An exposed methionine, set in a helix among phenylalanines and an isoleucine, marked the binding site on a histidine kinase/HSP90-like ATPase domain-containing protein from Pseudodesulfovibrio. Arginines and glutamates bordered this greasy patch, and a helical minibinder of 72 residues lay across it. No binder here was made or assayed, so all structures and binding effects are predictions.

Target sequence: MQAIVRWVVMPRRADVAIINAGLEAWMAVERFAPIDSRRLQVCVEGVFSYCVGAIRAGGGAEDIAVTLFRIDERLRVLIQHSGPPGEWDDCLKLDGCPSIKRTSFDAMGLFIARELLHSLSCDSRYDMAAGASLRTYDLAYLPGQGSVPR

Starting binder: MYFEKLLKEMSEKERRKIFKKIAGPFLEYLKSKGLEEQEERVIEFPEEDSDVDDITELFLAVYREMRKDEED

Structure prediction before any mutation:
Amino acid sequence: MQAIVRWVVMPRRADVAIINAGLEAWMAVERFAPIDSRRLQVCVEGVFSYCVGAIRAGGGAEDIAVTLFRIDERLRVLIQHSGPPGEWDDCLKLDGCPSIKRTSFDAMGLFIARELLHSLSCDSRYDMAAGASLRTYDLAYLPGQGSVPR
Amino acid sequence: MYFEKLLKEMSEKERRKIFKKIAGPFLEYLKSKGLEEQEERVIEFPEEDSDVDDITELFLAVYREMRKDEED
């Protein structure tokens, strides 16, 4: 599986606009429907902002890498950093979410992304180029289906 | 705001699906604010033939207020 494009940005919520502008352009060139592009952009914003929140809560400033892949008709986006795990990482394995009253706006974005994606998972993956394990959020998107179950 | 833009372009059926799935957190927020009338609208919309546009505006209003609270 080879990356189509990779962004590396500082953990700033506003910088998701750089990533989503590139994603929109690439999807338009590849003739994906505009609605699919908007769905995926919502998902990328949600997970990216969640990662920013986790990094800043840990007092750090680790860069966030976002990598786009295409496998047949599916799109995958990996969002990776060497910072701490997010508060809700373990909930990604469950079919439900805790009370939103205790969660940030970023946590709501994470759960919206989960409902729009074919799948959303999180693990630690060793990255040979970084020489370290990275917190990795794996966003699998299936164009043309919306929020159809996987 | 990407979510607001997306909701304006989603079909009525898709909006109903996502609102059903994310209603829990929105209900907890409304309960915390004492907004009982709005809370009842969120609880009952999946079982009623309600106007999806009206419920969409409610979810967006809640989403925006949650964003403001986070930024404080």

Each variant was compared with its parent, the best design up to that point.

Y63I altered a tyrosine in the binder's fourth helix that rested on the target's F105, M108 and I112. The mutation was worth a look, because it severely impaired predicted binding. No reliable complex emerged, and it was dropped. Isoleucine is hydrophobic too, but its short, branched side chain probably could not cover the surface spanned by the ring.

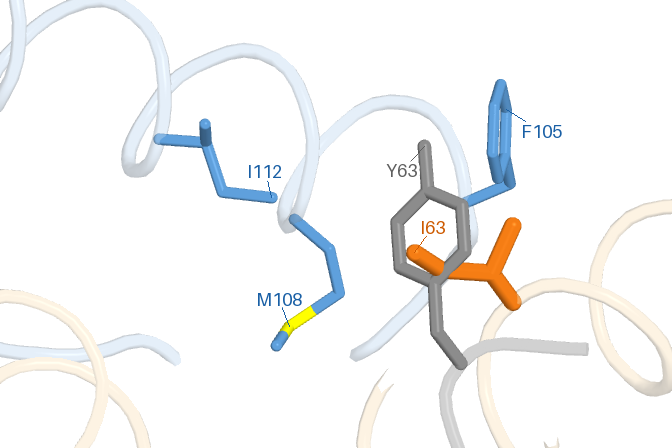
Y63I beside target F105, M108 and I112, with the old side chain gray, the new one orange and target residues blue. Throughout, dashed lines are the polar contacts of just the one model drawn; some don't hold up in repeat predictions, and the text doesn't count them.

The binder was changed by P25F, at a second-helix proline touching target I100 and M108. What followed for predicted binding was a large enhancement. The phenylalanine lay against target A107, M108 and F111, while binder K17 gained a salt bridge to target E115. The ring likely buried more nonpolar surface, and removing proline may also have steadied the helix. This variant became the parent.

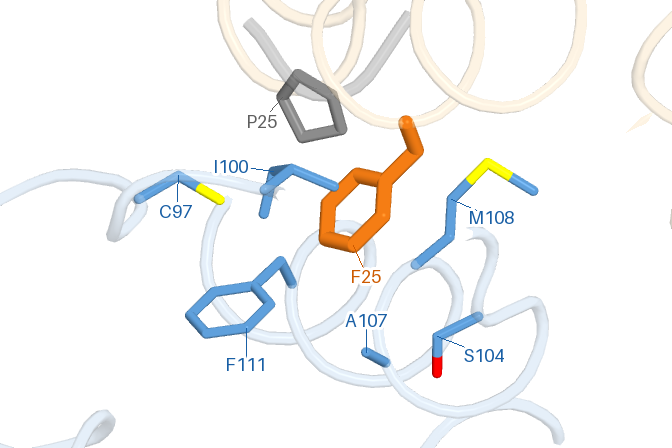
P25F among target I100, A107, M108 and F111.

Y2W+I18G+F25W replaced a tyrosine on target N20, Q41, V42 and E45, an isoleucine on target E115 and L116, and the new phenylalanine. As a variant of the parent, it was predicted to be a far weaker binder. It had no dependable pose and was discarded. Either tryptophan might have been too bulky, and glycine both removes packing and loosens helices.

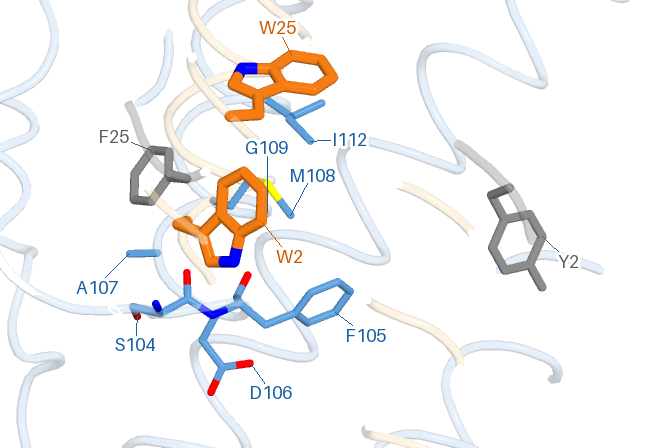
F25W and Y2W laid onto the parent's pose, with target F105, A107, M108 and I112.

Y2V+F3M+S50A changed that same tyrosine, a phenylalanine on target V42 and I112, and a loop serine with no steady target contact. In comparison to the parent, the binder carrying them showed a gain in predicted affinity. V2 sat against target R38, Q41 and V42, M3 kept the phenylalanine's partners, and A50 remained uninvolved. The backbone of binder F25 gained a hydrogen bond to target T103, although the K17 salt bridge was lost. Slimmer side chains may have let the first helix settle better. All three mutations were carried forward.

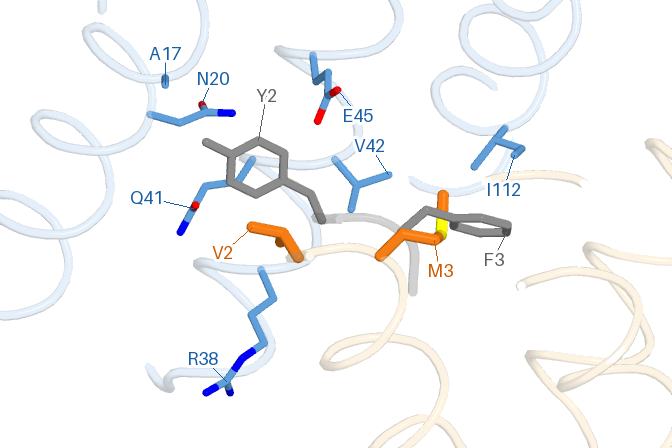
Y2V and F3M near target R38, Q41, V42 and I112.

Y29F removed the hydroxyl from a second-helix tyrosine that leaned on target T103. It was worth a look, because it left predicted binding about where it was. The ring still met T103, suggesting that the hydroxyl contributed little. The parent was retained.

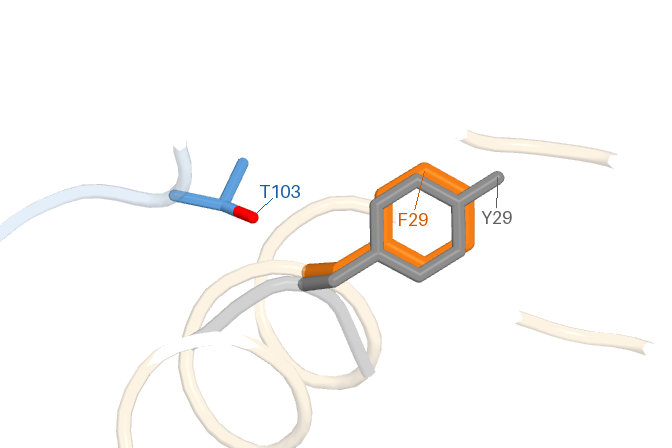
Y29F next to target T103.

The binder was changed by I22L+E28M+Y29D. I22 had touched target M108, F111 and I112, E28 the target's loop at I100, R102 and T103, and Y29 its T103. What followed in the model was impaired binding. L22 kept only I112, M28 shifted to I100 and K101, and D29 scarcely reached T103. Thinner packing and loss of the F25 backbone hydrogen bond may have contributed, and the set was rejected.

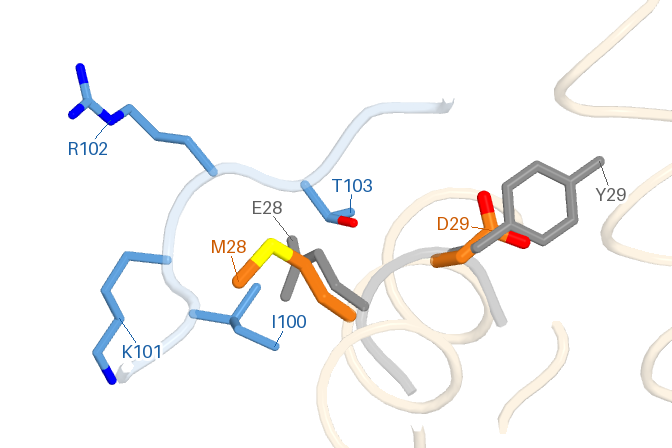
E28M and Y29D along target I100, K101, R102 and T103.

L6D+E9W+G24M+E28T involved both of the first two helices. L6 had nestled against target R38, R39 and V42, while E9 touched I35 and formed a salt bridge with R38. G24 grazed target I100, and E28 lay along the same loop. As a variant of the parent, this was a much weaker binder by prediction. No credible pose was found, and it was set aside. Burying aspartate in place of leucine was one plausible cost among several.

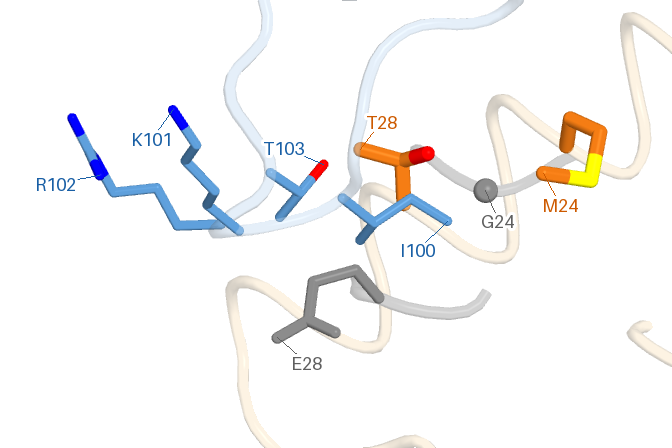
E28T and G24M laid onto the parent's pose, by target I100, K101, R102 and T103.

E28D+E70A+D72N altered three acidic residues. Besides E28 on the target loop, E70 had touched target F105 and paired with R13, but lay near the like-charged D106; D72 had paired with target R56. In comparison to the parent, the binder carrying them showed essentially no change in computed affinity. D28 formed a salt bridge with target R102, and A70 kept a backbone hydrogen bond to R13, but the R13 and R56 salt bridges disappeared. Gains and losses perhaps cancelled, and the parent stayed.

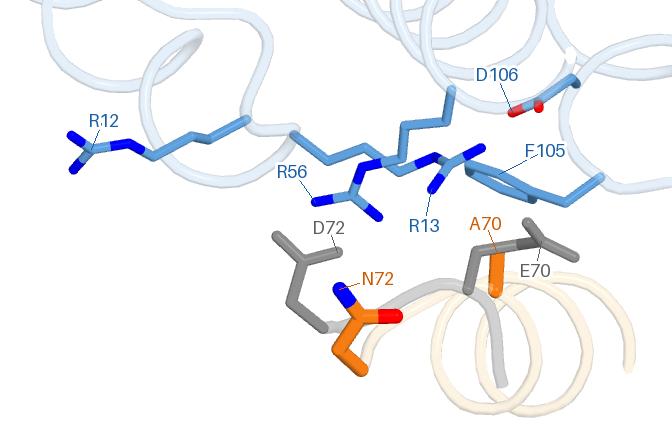
E70A and D72N with target R13, R56, F105 and D106.

I18F+E28D+E65M+E70A repeated two of those mutations and also replaced I18, which touched target L116, and E65, which had no steady partner. The set was worth a look, because it improved predicted binding. F18 packed against target I112, which binder I22 no longer touched. D28 again paired with target R102, A70 met R13 and F105, and M65 made no lasting contact. The difference from the previous variant pointed to F18, M65 or the retention of D72, without separating them. This became the parent.

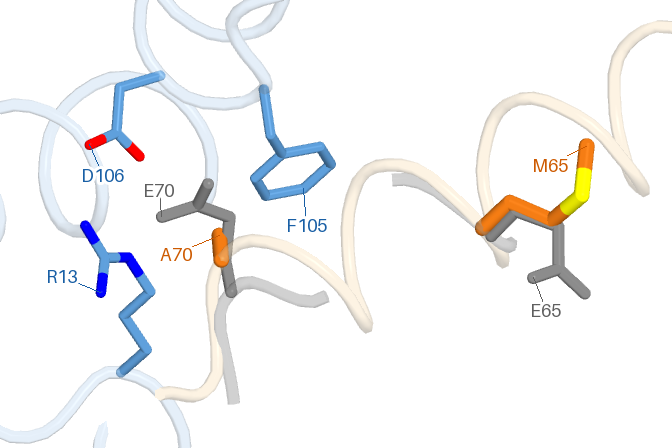
E70A and E65M, with target R13, F105 and D106.

The binder was changed by L6M+E14A+R67F. L6 had packed on target R38, R39 and V42, E14 had formed a salt bridge with R39, and R67 had paired with E45 while resting on F105. What followed for predicted binding was a large impairment. M6 kept the leucine's contacts and added target L116, and F67 still touched F105, but both salt bridges were gone. Extra hydrophobic contact apparently could not replace them, and the variant was dropped.

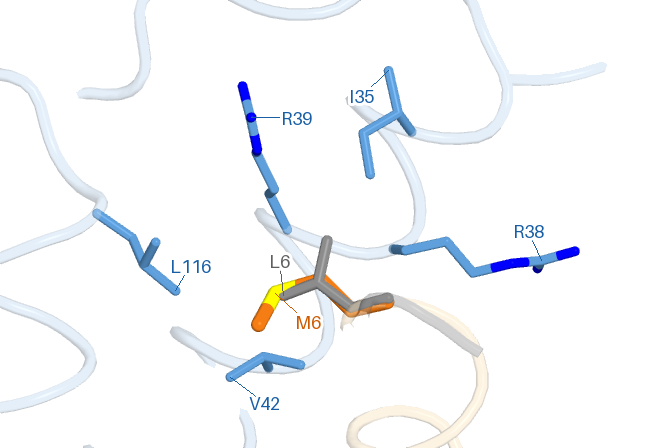
L6M among target I35, R38, R39, V42 and L116.

E9A trimmed the glutamate that touched target I35 and paired with R38. As a variant of the parent, it was predicted to bind about equally well. A9 kept I35, and binder K5 gained a backbone hydrogen bond with R38. This salt bridge therefore seemed dispensable, but with no gain the parent kept E9.

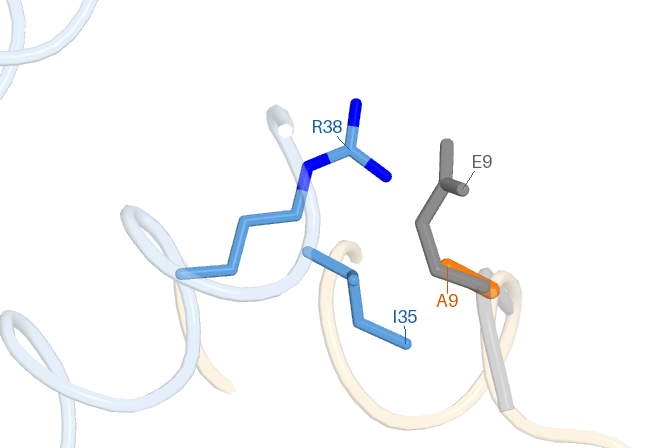
E9A beside target I35 and R38.

M3W+E14W+F18M+K21R replaced the methionine on target V42 and I112, the glutamate paired with R39, the phenylalanine on I112 and a lysine on E115. In comparison to the parent, the binder carrying them showed a loss of predicted affinity. W3 kept its partners, W14 reached target L116 and the tail at S147 to P149, and R21 formed a salt bridge with E115. However, the R39 pairing vanished and M18 only brushed the target. Those losses probably outweighed the additions, and none of the mutations was kept.

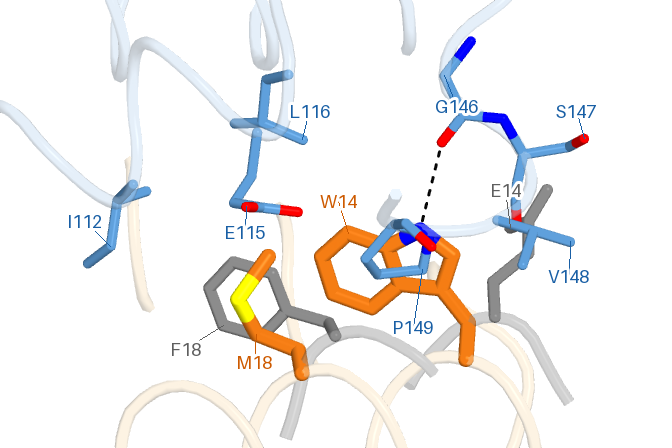
E14W and F18M near target I112, E115, L116 and S147 to P149.

E14R+K21Y+Y29F+R67Y changed the binder residues that met target R39, E115, T103, and E45 with F105, respectively. The combination was worth a look, because it sharply impaired predicted binding. It gave no trustworthy pose and was abandoned. Y29F had been neutral earlier, so suspicion fell on the others, which would set a positive charge opposite target R39 and remove those facing E45 and E115.

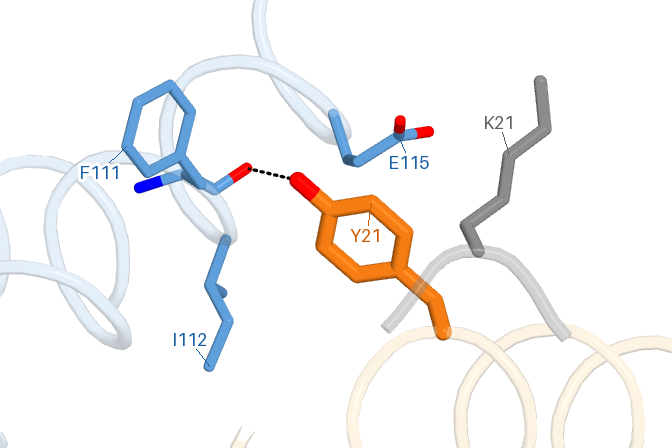
K21Y by target F111, I112 and E115.

The binder was changed by F18M+D28E+Y63P, at residues touching target I112, R102, and F105 with M108, respectively. What followed for computed binding was severe impairment. No convincing complex formed, and the parent stood. Y63P was the likeliest cause, since proline disrupts helices and losing this ring had already proved costly, though the other mutations may have contributed.

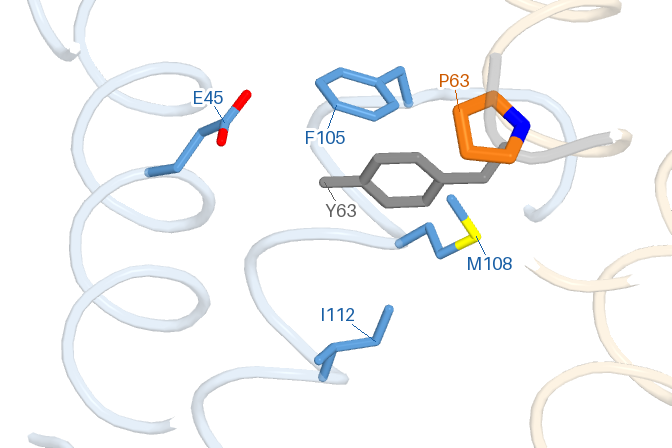
Y63P laid onto the parent's pose, facing target E45, F105, M108 and I112.

E9A+Y29W+R67K revisited the glutamate on target I35 and R38, the tyrosine on T103 and the arginine on E45 and F105. As a variant of the parent, it was a weaker binder in the prediction. A9 kept I35, K67 preserved the arginine's contacts, and W29 extended to target F105 and M108. Meanwhile, binder Y63 and M66 both lost M108. Since E9A alone was neutral, the tryptophan may have crowded out useful neighbors, although R67K could not be cleared. The variant was not adopted.

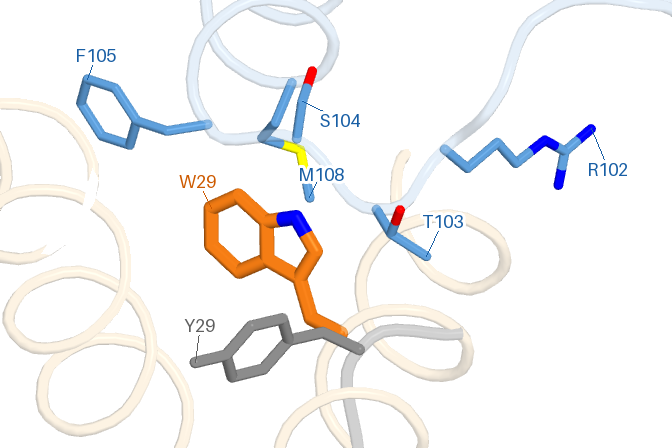
Y29W against target T103, F105 and M108.

M10F+E14M+F25Y altered a loop methionine that skimmed target I35 and L116, the glutamate paired with R39, and the ring lodged among I100, R102, A107, M108 and F111. In comparison to the parent, the binder carrying them showed a large loss of predicted affinity. The pose shifted, leaving F10 without a steady partner, M14 hardly touching target S147, and Y25 on P98, M108 and F111. A hydroxyl in a greasy pocket and the missing salt bridge were both plausible causes. The parent remained.

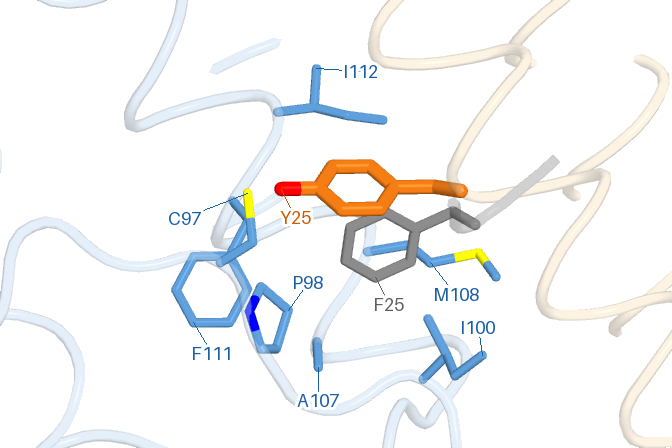
F25Y among target P98, I100, A107, M108 and F111.

L6E+E9Y+G24R+F25P replaced the leucine on target R38, R39 and V42, the glutamate on I35 and R38, a glycine just reaching R102, and the same pocket-filling ring. The set was worth a look, because it greatly impaired predicted binding. It yielded no reliable pose and was discarded. Restoring proline presumably undid the earlier gain, while R24 may have been repelled by target R102.

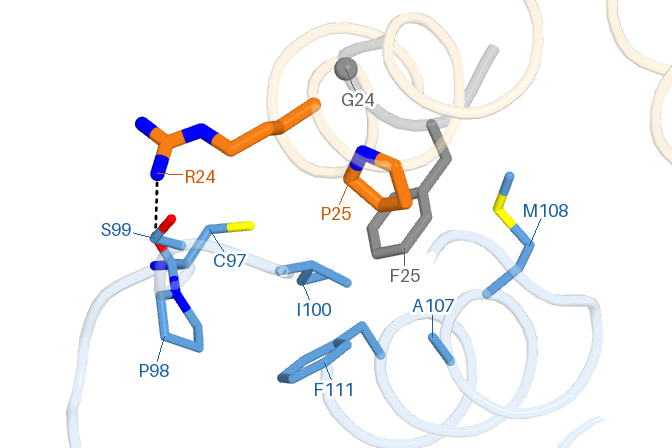
F25P and G24R laid onto the parent's pose, near target I100, A107, M108 and F111.

The best design overall carried Y2V+F3M+I18F+P25F+E28D+S50A+E65M+E70A. It had a confidently modelled interface and was predicted to bind far better than the starting binder.

Final binder: MVMEKLLKEMSEKERRKFFKKIAGFFLDYLKSKGLEEQEERVIEFPEEDADVDDITELFLAVYRMMRKDAED

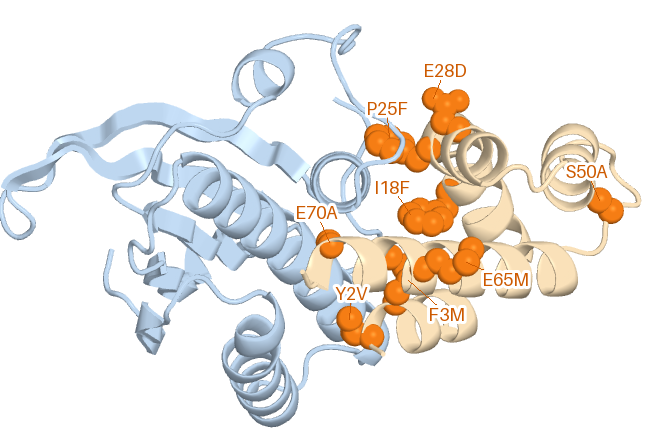
The whole final complex, with the target pale blue, the binder pale orange and side chains that differ from the start as orange spheres.

For this target, the predictions favored aromatic rings around its M108. The clearest evidence supported phenylalanine at binder position 25, against target A107, M108 and F111, and tyrosine at 63, against F105 and M108. V2, M3, L6 and F18 supplied nonpolar packing along target V42 and I112, though none was tested alone. At position 29, tyrosine and phenylalanine served equally.

Around that core, the predictions favored complementary charges: binder E14 opposite target R39, R67 opposite E45 and, less certainly, D28 opposite R102. Every variant that replaced E14 fared worse, always alongside other mutations, whereas E9 could give up its salt bridge. Losing the ring at 63 was the clearest thing to avoid. Combined mutations also argued against acidic residues at 6, anything but phenylalanine at 25, and large hydrophobic side chains that added contacts at the expense of existing packing or charge pairs.